# Designing an antibody against a mussel VHL protein

The target is the von Hippel-Lindau disease tumor suppressor (VHL) from the mussel Mytilus, or possibly one domain of it. The site combines a surface of β-strands with a neighboring loop.

Target sequence: MATEKKEIKSLKSDETVYVAFQNRSPRNVTLYWHDYSGKLVRYAVIKSGGIYSIDTFVTHPWSVSDSKTGDRLFVDNQFVFFPKVQPQEGDEPRYDRFFIELPVYPLLIRCLQVIRKKIPKNEMDRLHIPDNLKHALKYVPDLKCSTYERFSIIDHDQS

Starting antibody Fv: VH: EVQLVQSGAEVKKPGSSVKVSCKASGGSLRYYAISWVRQAPGQGLEWMGVIYPEFDDTNYAQKFQGRVTITADESTSTAYMELSSLRSEDTAVYYCARHKGQNPEAGLQYWGQGTLVTVSS VL: NFMLTQPHSVSESPGKTVTISCTRSSGDIAGPYIQWYQQRPGSAPTTVIYESDKRPSGVPDRFSGSIDSSSNSASLTISGLKTEDEADYYCQSYDTLEAELVFGGGTKLTVL

The predicted pose of the binder on its target:
Amino acid sequence: MATEKKEIKSLKSDETVYVAFQNRSPRNVTLYWHDYSGKLVRYAVIKSGGIYSIDTFVTHPWSVSDSKTGDRLFVDNQFVFFPKVQPQEGDEPRYDRFFIELPVYPLLIRCLQVIRKKIPKNEMDRLHIPDNLKHALKYVPDLKCSTYERFSIIDHDQS
Amino acid sequence: EVQLVQSGAEVKKPGSSVKVSCKASGGSLRYYAISWVRQAPGQGLEWMGVIYPEFDDTNYAQKFQGRVTITADESTSTAYMELSSLRSEDTAVYYCARHKGQNPEAGLQYWGQGTLVTVSS
Amino acid sequence: NFMLTQPHSVSESPGKTVTISCTRSSGDIAGPYIQWYQQRPGSAPTTVIYESDKRPSGVPDRFSGSIDSSSNSASLTISGLKTEDEADYYCQSYDTLEAELVFGGGTKLTVL
């Protein structure tokens, strides 16, 4: 597996955007902010059918995963969501809605998801399968910039 | 400026329902979260739930799930809270409050005057 | 999921300064914003601090809010106390995991 470049991160920005994440998936999802170092920060849990609104910036990437399994989901049909520039009219913030949805997972990925549910992580090296599949079982699908990072809980109010 | 005006006090019997209204004047409810908060006599503030009128979405405190319904009518700029299966411990002043925006971490900006609901036989 | 703990009451003389604490039981106080509400007897609450340290228009600058990460607490400070400041004060935060607003238990301020 290729070592992922650390290009998915927040940049300093003064262009505020207002975003509402609406979870149209059957999963409870965890919302992550990609911080200025490319580290994932856990922001909130959005229940199936729920919505969560945030004040963010155009250059700040966001991602979601299933809160129980870690499976990645889409925001606006992408695994990594970059907020879009908004027209500025009036004094009130207007929140644009973006949908969280299940992707159609490739068969290999779906199989790995099933195996991950059944086999403890510490037993996976004992499986009688090729080494490239053992590696994929541990790391795919991964968020591009944070395969090795422990999640830190930093509230969006922290500087 | 924005004022939130609530319906008048009500006396209810146990097992019945109450529906309290909250009308905004001088502003709109559509683009703002609206919470309902109650306060039993001599007690603190207790959050009941929120509506996001633009998104037609609601979220209720676990304690009230199944008993509370929050709605909004954008054409009249009025939010409603209905509490069913009333008990004597539901005796409280019920407040509506408009959030500063739709971000749920944004504070409550404007408060209604409160509606006393008394539950007694 | 977490609680916000406030002292039950505080008292101080006119002209002096009082600080009301709001301690979060679990998770980081510096996370979601902290609001402070004032409630005079027989009246609805009003907002005196939002976004942890900001004042709404019309709130005197003698009201200030702060966060102390070492004690995991927020504070409301009222300087130059006036008899009109006598009220109940509530802190409030948001539980991002349960999607609920959380209020502190309230503090009765007496101005003697």
């Amino acid at each position: 597996m290729a070592t992922e470049k650390k290009e998915i991160k927040s940049l300093k920005s003064d262009e505020t955007v207002y975003v509402a994440f609406q979870n149209r998936s059957p999963r409870n999802v965890t919302l992550y902010w990609h911080d200025y170092s490319g580290k994932l920060v856990r922001y909130a849990v959005i229940k199936s059918g729920g919505i969560y609104s945030i004040d963010t910036f155009v250059t700040h990437p966001w991602s979601v995963s299933d809160s129980k399994t870690g499976d990645r989901l889409f925001v606006d049909n992408q695994f990594v969501f970059f907020p879009k520039v908004q027209p500025q009219e009036g004094d009130e913030p207007r929140y644009d809605r973006f949908f969280i949805e299940l992707p159609v997972y490739p068969l290999l990925i779906r199989c790995l998801q099933v195996i991950r549910k059944k086999i403890p992580k510490n037993e996976m090296d004992r499986l009688h399968i090729p080494d490239n599949l053992k590696h994929a079982l541990k790391y795919v699908p991964d968020l591009k910039c944070s395969t090795y990072e422990r999640f830190s809980i930093i509230d969006h109010d922290q500087s | 400026e924005v004022q939130l005006v609530q319906s008048g006090a009500e006396v209810k019997k146990p097992g019945s329902s109450v529906k309290v209204s909250c009308k905004a004047s001088g502003g709109s409810l559509r683009y703002y979260a609206i919470s309902w908060v109650r306060q039993a006599p001599g007690q603190g503030l207790e959050w009941m739930g929120v509506i996001y009128p633009e998104f037609d979405d609601t979220n209720y405190a676990q304690k009230f799930q199944g008993r509370v319904t929050i709605t909004a009518d954008e054409s009249t700029s009025t939010a409603y809270m209905e509490l069913s299966s009333l008990r004597s411990e539901d005796t409280a002043v019920y407040y509506c409050a408009r959030h500063k925006g739709q971000n749920p971490e944004a504070g409550l900006q404007y408060w209604g005057q409160g509606t006393l609901v008394t539950v007694s036989s | 999921n977490f609680m916000l703990t406030q002292p039950h009451s505080v008292s101080e003389s006119p002209g002096k300064t009082v600080t009301i604490s709001c301690t979060r039981s679990s998770g980081d106080i510096a996370g979601p914003y902290i609001q402070w509400y004032q409630q005079r007897p027989g009246s609805a609450p009003t907002t005196v601090i939002y976004e942890s340290d900001k004042r709404p228009s019309g709130v005197p600058d003698r009201f200030s809010g702060s966060i102390d990460s070492s004690s995991n607490s927020a504070s409301l400070t009222i300087s130059g106390l006036k008899t009109e400041d006598e009220a109940d004060y509530y802190c409030q935060s948001y539980d991002t995991l349960e999607a609920e607003l959380v209020f502190g238990g309230g503090t009765k301020l007496t101005v003697l």

HC and LC mark the antibody's heavy and light chain residues, numbered sequentially along each chain. Every structure and outcome described here comes from computation, and none is measured.

## Design 1: LC P32→N

LC P32, in CDR-L1, has no lasting contact with the target. What does asparagine do here?

Prediction: The replacement is predicted to leave binding about the same and is not kept. LC N32 also makes no steady contact, which may explain the result, although LC T96 now meets target Y52 and LC L97 meets target A44.

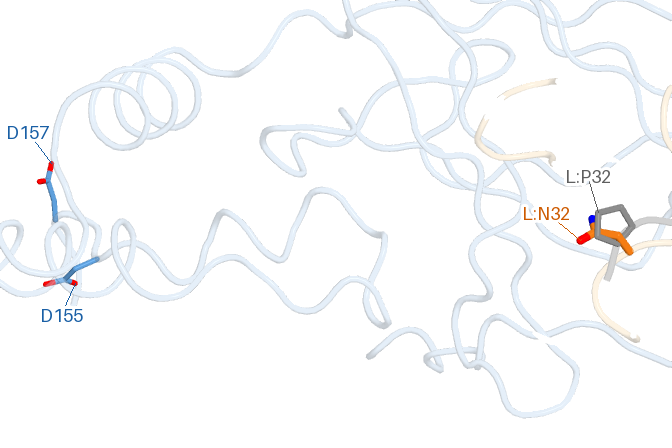
LC P32→N, with the old side chain gray, the new one orange, and target D155 and D157 blue. These views use one predicted model apiece and draw its polar contacts as dashes; the discussion ignores those that don't recur across predictions.

## Design 2: HC Y31→E

HC Y31, in CDR-H1, lies against target R94 and hydrogen-bonds to it. How does glutamate compare?

Prediction: Glutamate is predicted to impair binding severely, so tyrosine stays. No reliable pose emerges. Lost packing and repulsion from target E92 might outweigh any attraction to target R94.

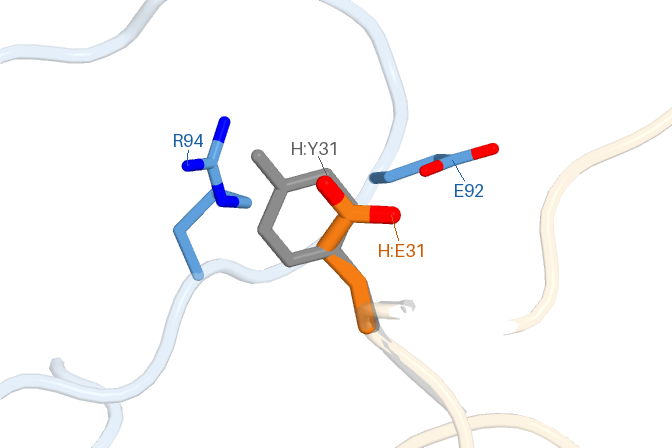
HC Y31→E, overlaid on the parent's pose with target E92 and R94.

## Design 3: HC Y31→R, HC Y32→T and LC G31→H

HC Y31 and Y32 touch and hydrogen-bond to target R94 and E92, respectively, while LC G31 in CDR-L1 has no steady partner. What follows from replacing all three?

Prediction: The complex is predicted to be about as stable, and the parent sequence stands. HC R31 rests against target R94 despite their like charges, and HC T32 loses contact. LC H31 and HC E105 both reach target Y43, the latter with a hydrogen bond. Gains and losses may cancel.

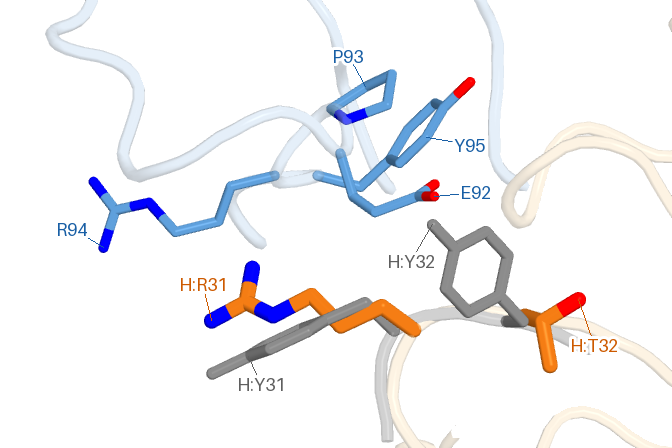
HC Y31→R and Y32→T with target E92, P93, R94 and Y95.

## Design 4: HC N103→T

HC N103, in CDR-H3, sits against target S53. What is the effect of threonine?

Prediction: This design is predicted to destabilize the complex greatly and is dropped. Its pose is uncertain, so contacts offer no explanation, though a branched side chain may fit poorly against the strand.

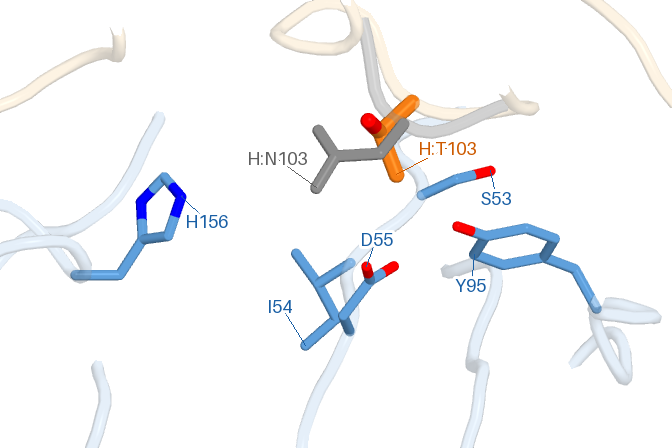
HC N103→T, overlaid on the parent's pose with target S53, I54, D55 and Y95.

## Design 5: LC D28→S

LC D28, in CDR-L1, makes no persistent target contact. Does its charge matter?

Prediction: Little change in binding is predicted, and aspartate remains. Serine finds no partner either. HC Y32 loses its hydrogen bond to target E92, suggesting that this bond is dispensable.

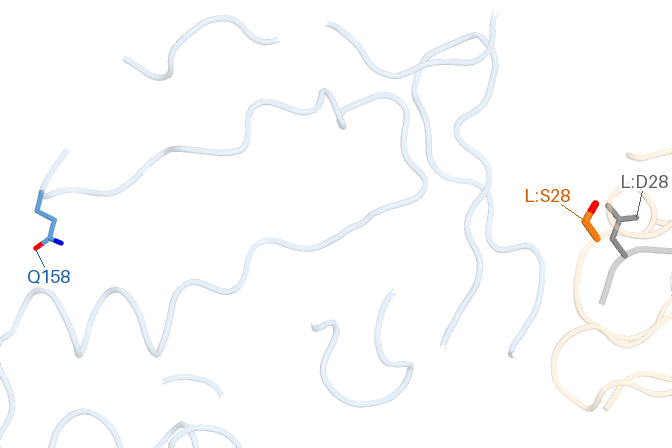
LC D28→S with target Q158.

## Design 6: LC G31→F

LC G31 has neither a side chain nor a steady contact. What happens with phenylalanine?

Prediction: The replacement is predicted to improve binding and enters the parent sequence. The ring settles against target Y43, which HC E105 now touches and hydrogen-bonds to, while LC L97 meets target A44. Covering the target's tyrosine with an aromatic ring probably helps.

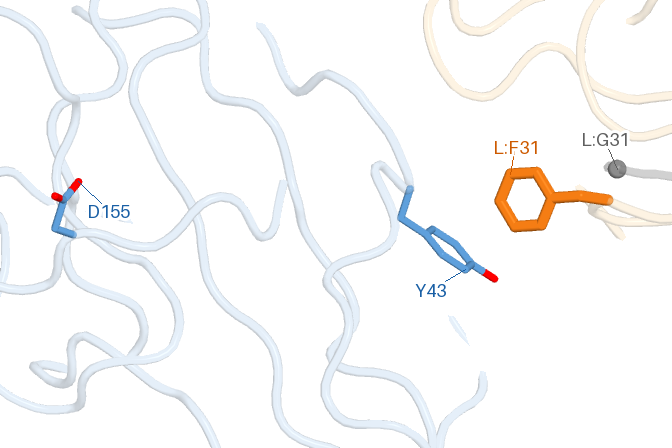
LC G31→F with target Y43 and D155.

## Design 7: LC F31→I

LC F31 leans on target Y43. How does isoleucine fare in its place?

Prediction: Isoleucine is predicted to impair binding, so phenylalanine stays. LC I31 still touches target Y43, and HC N103 gains contacts with target I54 and Y95, but LC E51 approaches the similarly charged target D55. That repulsion, or losing the flat ring, may be responsible.

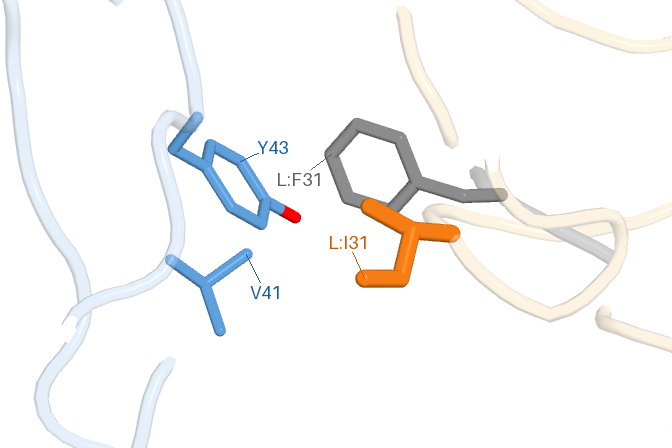
LC F31→I with target V41 and Y43.

## Design 8: HC N103→D

In the current parent sequence, HC N103 touches target Y95. What does the similarly shaped aspartate do?

Prediction: It is predicted to destabilize the complex sharply and is discarded. No dependable pose is found. Aspartate lacks the amide's hydrogen-bond donor and would put negative charge near target D55, both plausible costs.

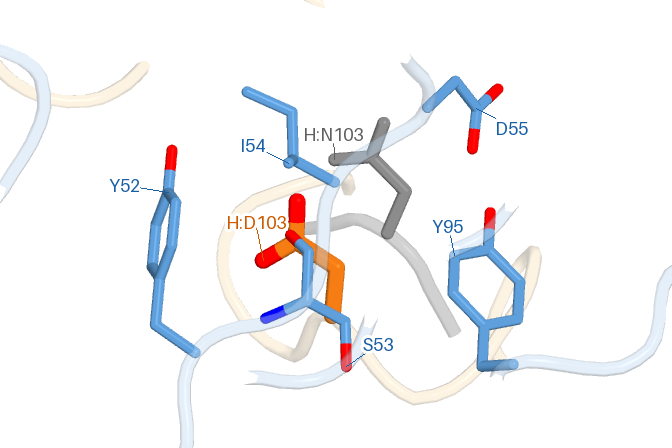
HC N103→D with target Y52, S53, I54, D55 and Y95.

## Design 9: HC S28→T, HC Q102→L and LC A99→N

HC Q102 in CDR-H3 rests on target Y95, whereas HC S28 in CDR-H1 and LC A99 in CDR-L3 lack steady contacts. How does this combination fare?

Prediction: Together the replacements are predicted to stabilize the complex, and all join the parent sequence. HC L102 stays on target Y95, HC T28 grazes target E92, and LC N99 brushes target V45 and Y52. HC N103 also reaches target I54. Nonpolar leucine may suit the tyrosine ring, but no single replacement can be credited.

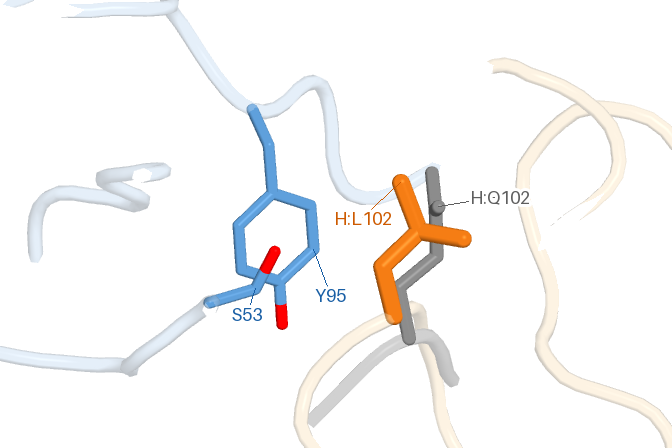
HC Q102→L with target S53 and Y95.

## Design 10: HC Y31→R

HC Y31 now lies against target E92 and R94. What does arginine do on its own?

Prediction: Binding is predicted to stay much the same, and tyrosine is retained. Arginine keeps both partners and forms a salt bridge with target E92, a gain perhaps offset by the positive target R94 nearby.

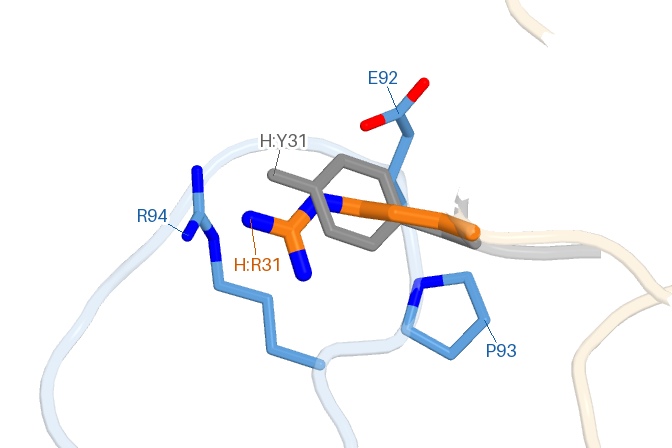
HC Y31→R with target E92, P93 and R94.

## Design 11: HC F55→E

HC F55, in CDR-H2, nestles against target A20, I51 and R97. What follows if it becomes glutamate?

Prediction: The replacement is predicted to impair binding greatly and is rejected. The pose is unresolved, but attraction to target R97 presumably cannot make up for lost nonpolar packing.

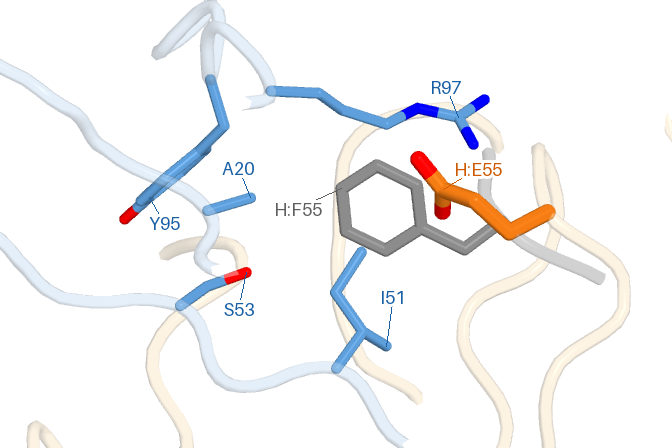
HC F55→E, overlaid on the parent's pose with target A20, I51 and R97.

## Design 12: HC N103→Q

HC N103 now touches target I54, D55 and Y95, with a backbone hydrogen bond to the last. What does a longer amide do?

Prediction: Glutamine is predicted to destabilize the complex severely, so asparagine stays. There is no trustworthy pose. Taken with threonine and aspartate, this suggests that both size and hydrogen-bonding pattern matter here.

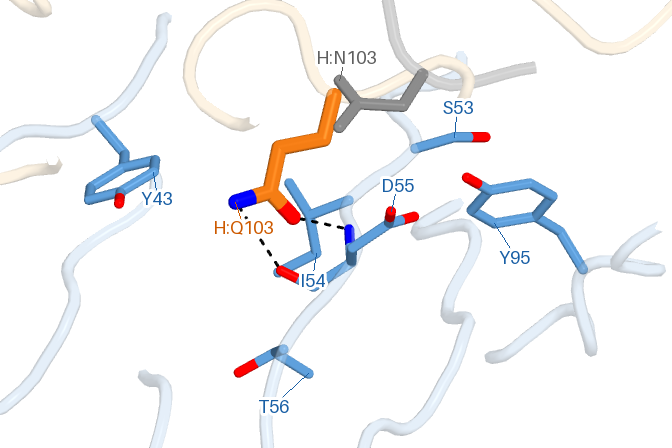
HC N103→Q with target S53, I54, D55 and Y95.

## Design 13: HC F55→S

HC F55 covers target A20, I51 and R97. How does small, uncharged serine compare?

Prediction: Serine is predicted to impair binding drastically and is not adopted. The antibody cannot be placed with confidence. Since a neutral replacement also fares badly, losing the large hydrophobic ring is the likely shared cause.

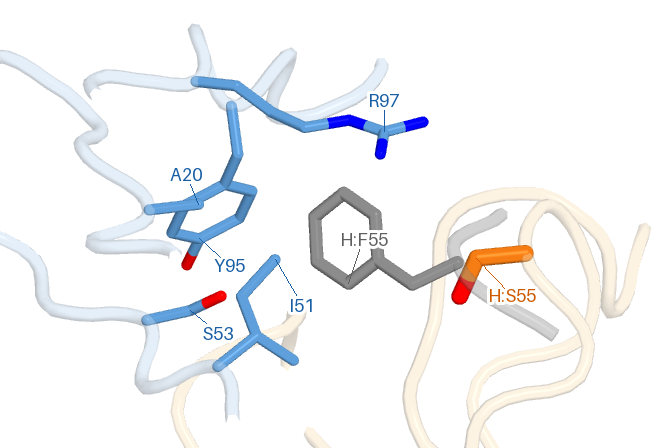
HC F55→S, overlaid on the parent's pose with target A20, I51 and R97.

## Design 14: HC Y32→F

HC Y32 contacts target E92 and P93. What happens without its hydroxyl?

Prediction: The predicted stability of the complex hardly shifts, and the parent sequence stands. HC F32 touches only target E92, while HC N103 gains target S53 and HC E105 gains target Y52. The hydroxyl appears to contribute little.

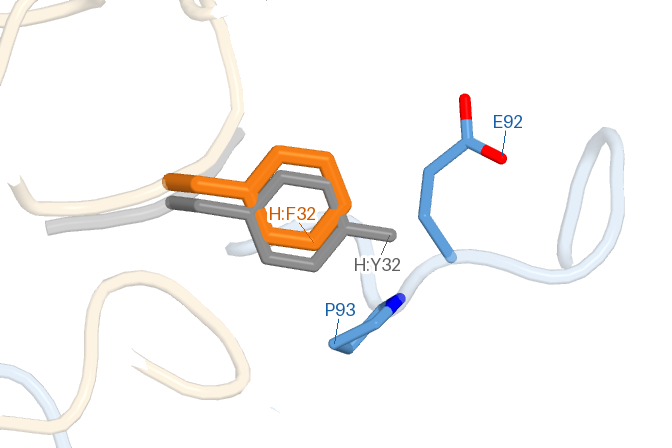
HC Y32→F with target E92 and P93.

## Design 15: HC D57→F

HC D57, in CDR-H2, only skims target I51. What is the effect of phenylalanine?

Prediction: This design is predicted to improve binding and becomes the parent sequence. HC F57 lies over target G50 and I51, probably extending the nonpolar contact beside HC F55. HC Y52 also meets target I51, HC E54 forms a salt bridge with target R94, and HC N103 hydrogen-bonds to target D55.

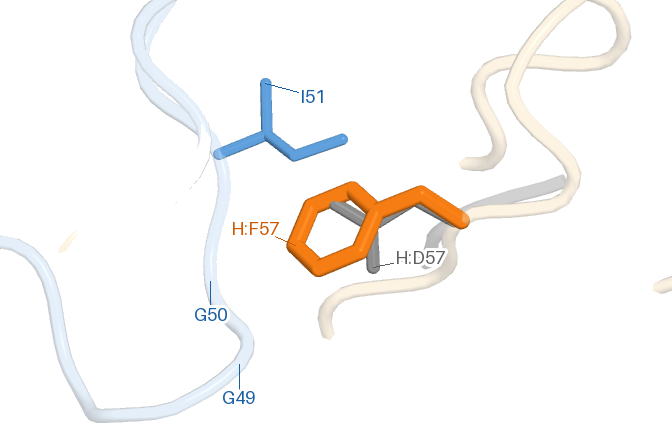
HC D57→F with target G49, G50 and I51.

## The resulting antibody

Design 15 is the best overall and is predicted to improve binding greatly over the start. It carries HC S28→T, D57→F and Q102→L, with LC G31→F and A99→N.

Final sequence: VH: EVQLVQSGAEVKKPGSSVKVSCKASGGTLRYYAISWVRQAPGQGLEWMGVIYPEFDFTNYAQKFQGRVTITADESTSTAYMELSSLRSEDTAVYYCARHKGLNPEAGLQYWGQGTLVTVSS VL: NFMLTQPHSVSESPGKTVTISCTRSSGDIAFPYIQWYQQRPGSAPTTVIYESDKRPSGVPDRFSGSIDSSSNSASLTISGLKTEDEADYYCQSYDTLENELVFGGGTKLTVL

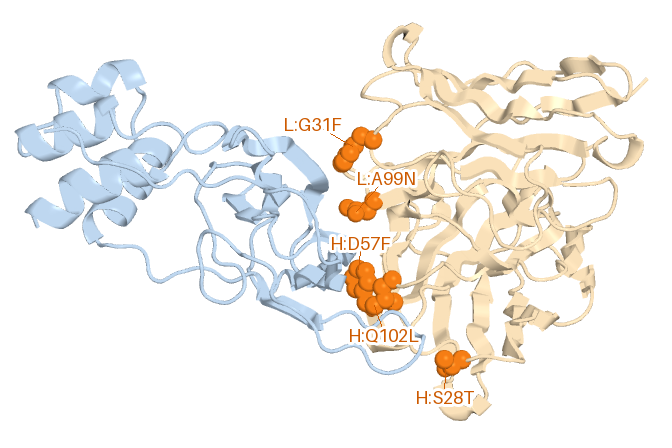
The final complex, with the target pale blue, the antibody pale orange, and side chains that differ from the start as orange spheres.

## What this target wants

The predictions favor aromatic rings against the target's strands: phenylalanine at HC 55 and 57 around target I51, and at LC 31 on target Y43. In CDR-H3, they favor asparagine at HC 103 beside target D55 and Y95. Leucine at HC 102 is supported only as part of a combination.

In the final model, HC E105 hydrogen-bonds to target Y43 and Y52, and LC T96 and N99 hydrogen-bond to the target's backbone, though none is tested alone. At the target's loop, HC 31 accepts tyrosine or arginine, and HC 32 accepts tyrosine or phenylalanine.

The predictions argue against glutamate at HC 31, acidic or small polar residues at HC 55, isoleucine in place of the ring at LC 31, and even close relatives of asparagine at HC 103.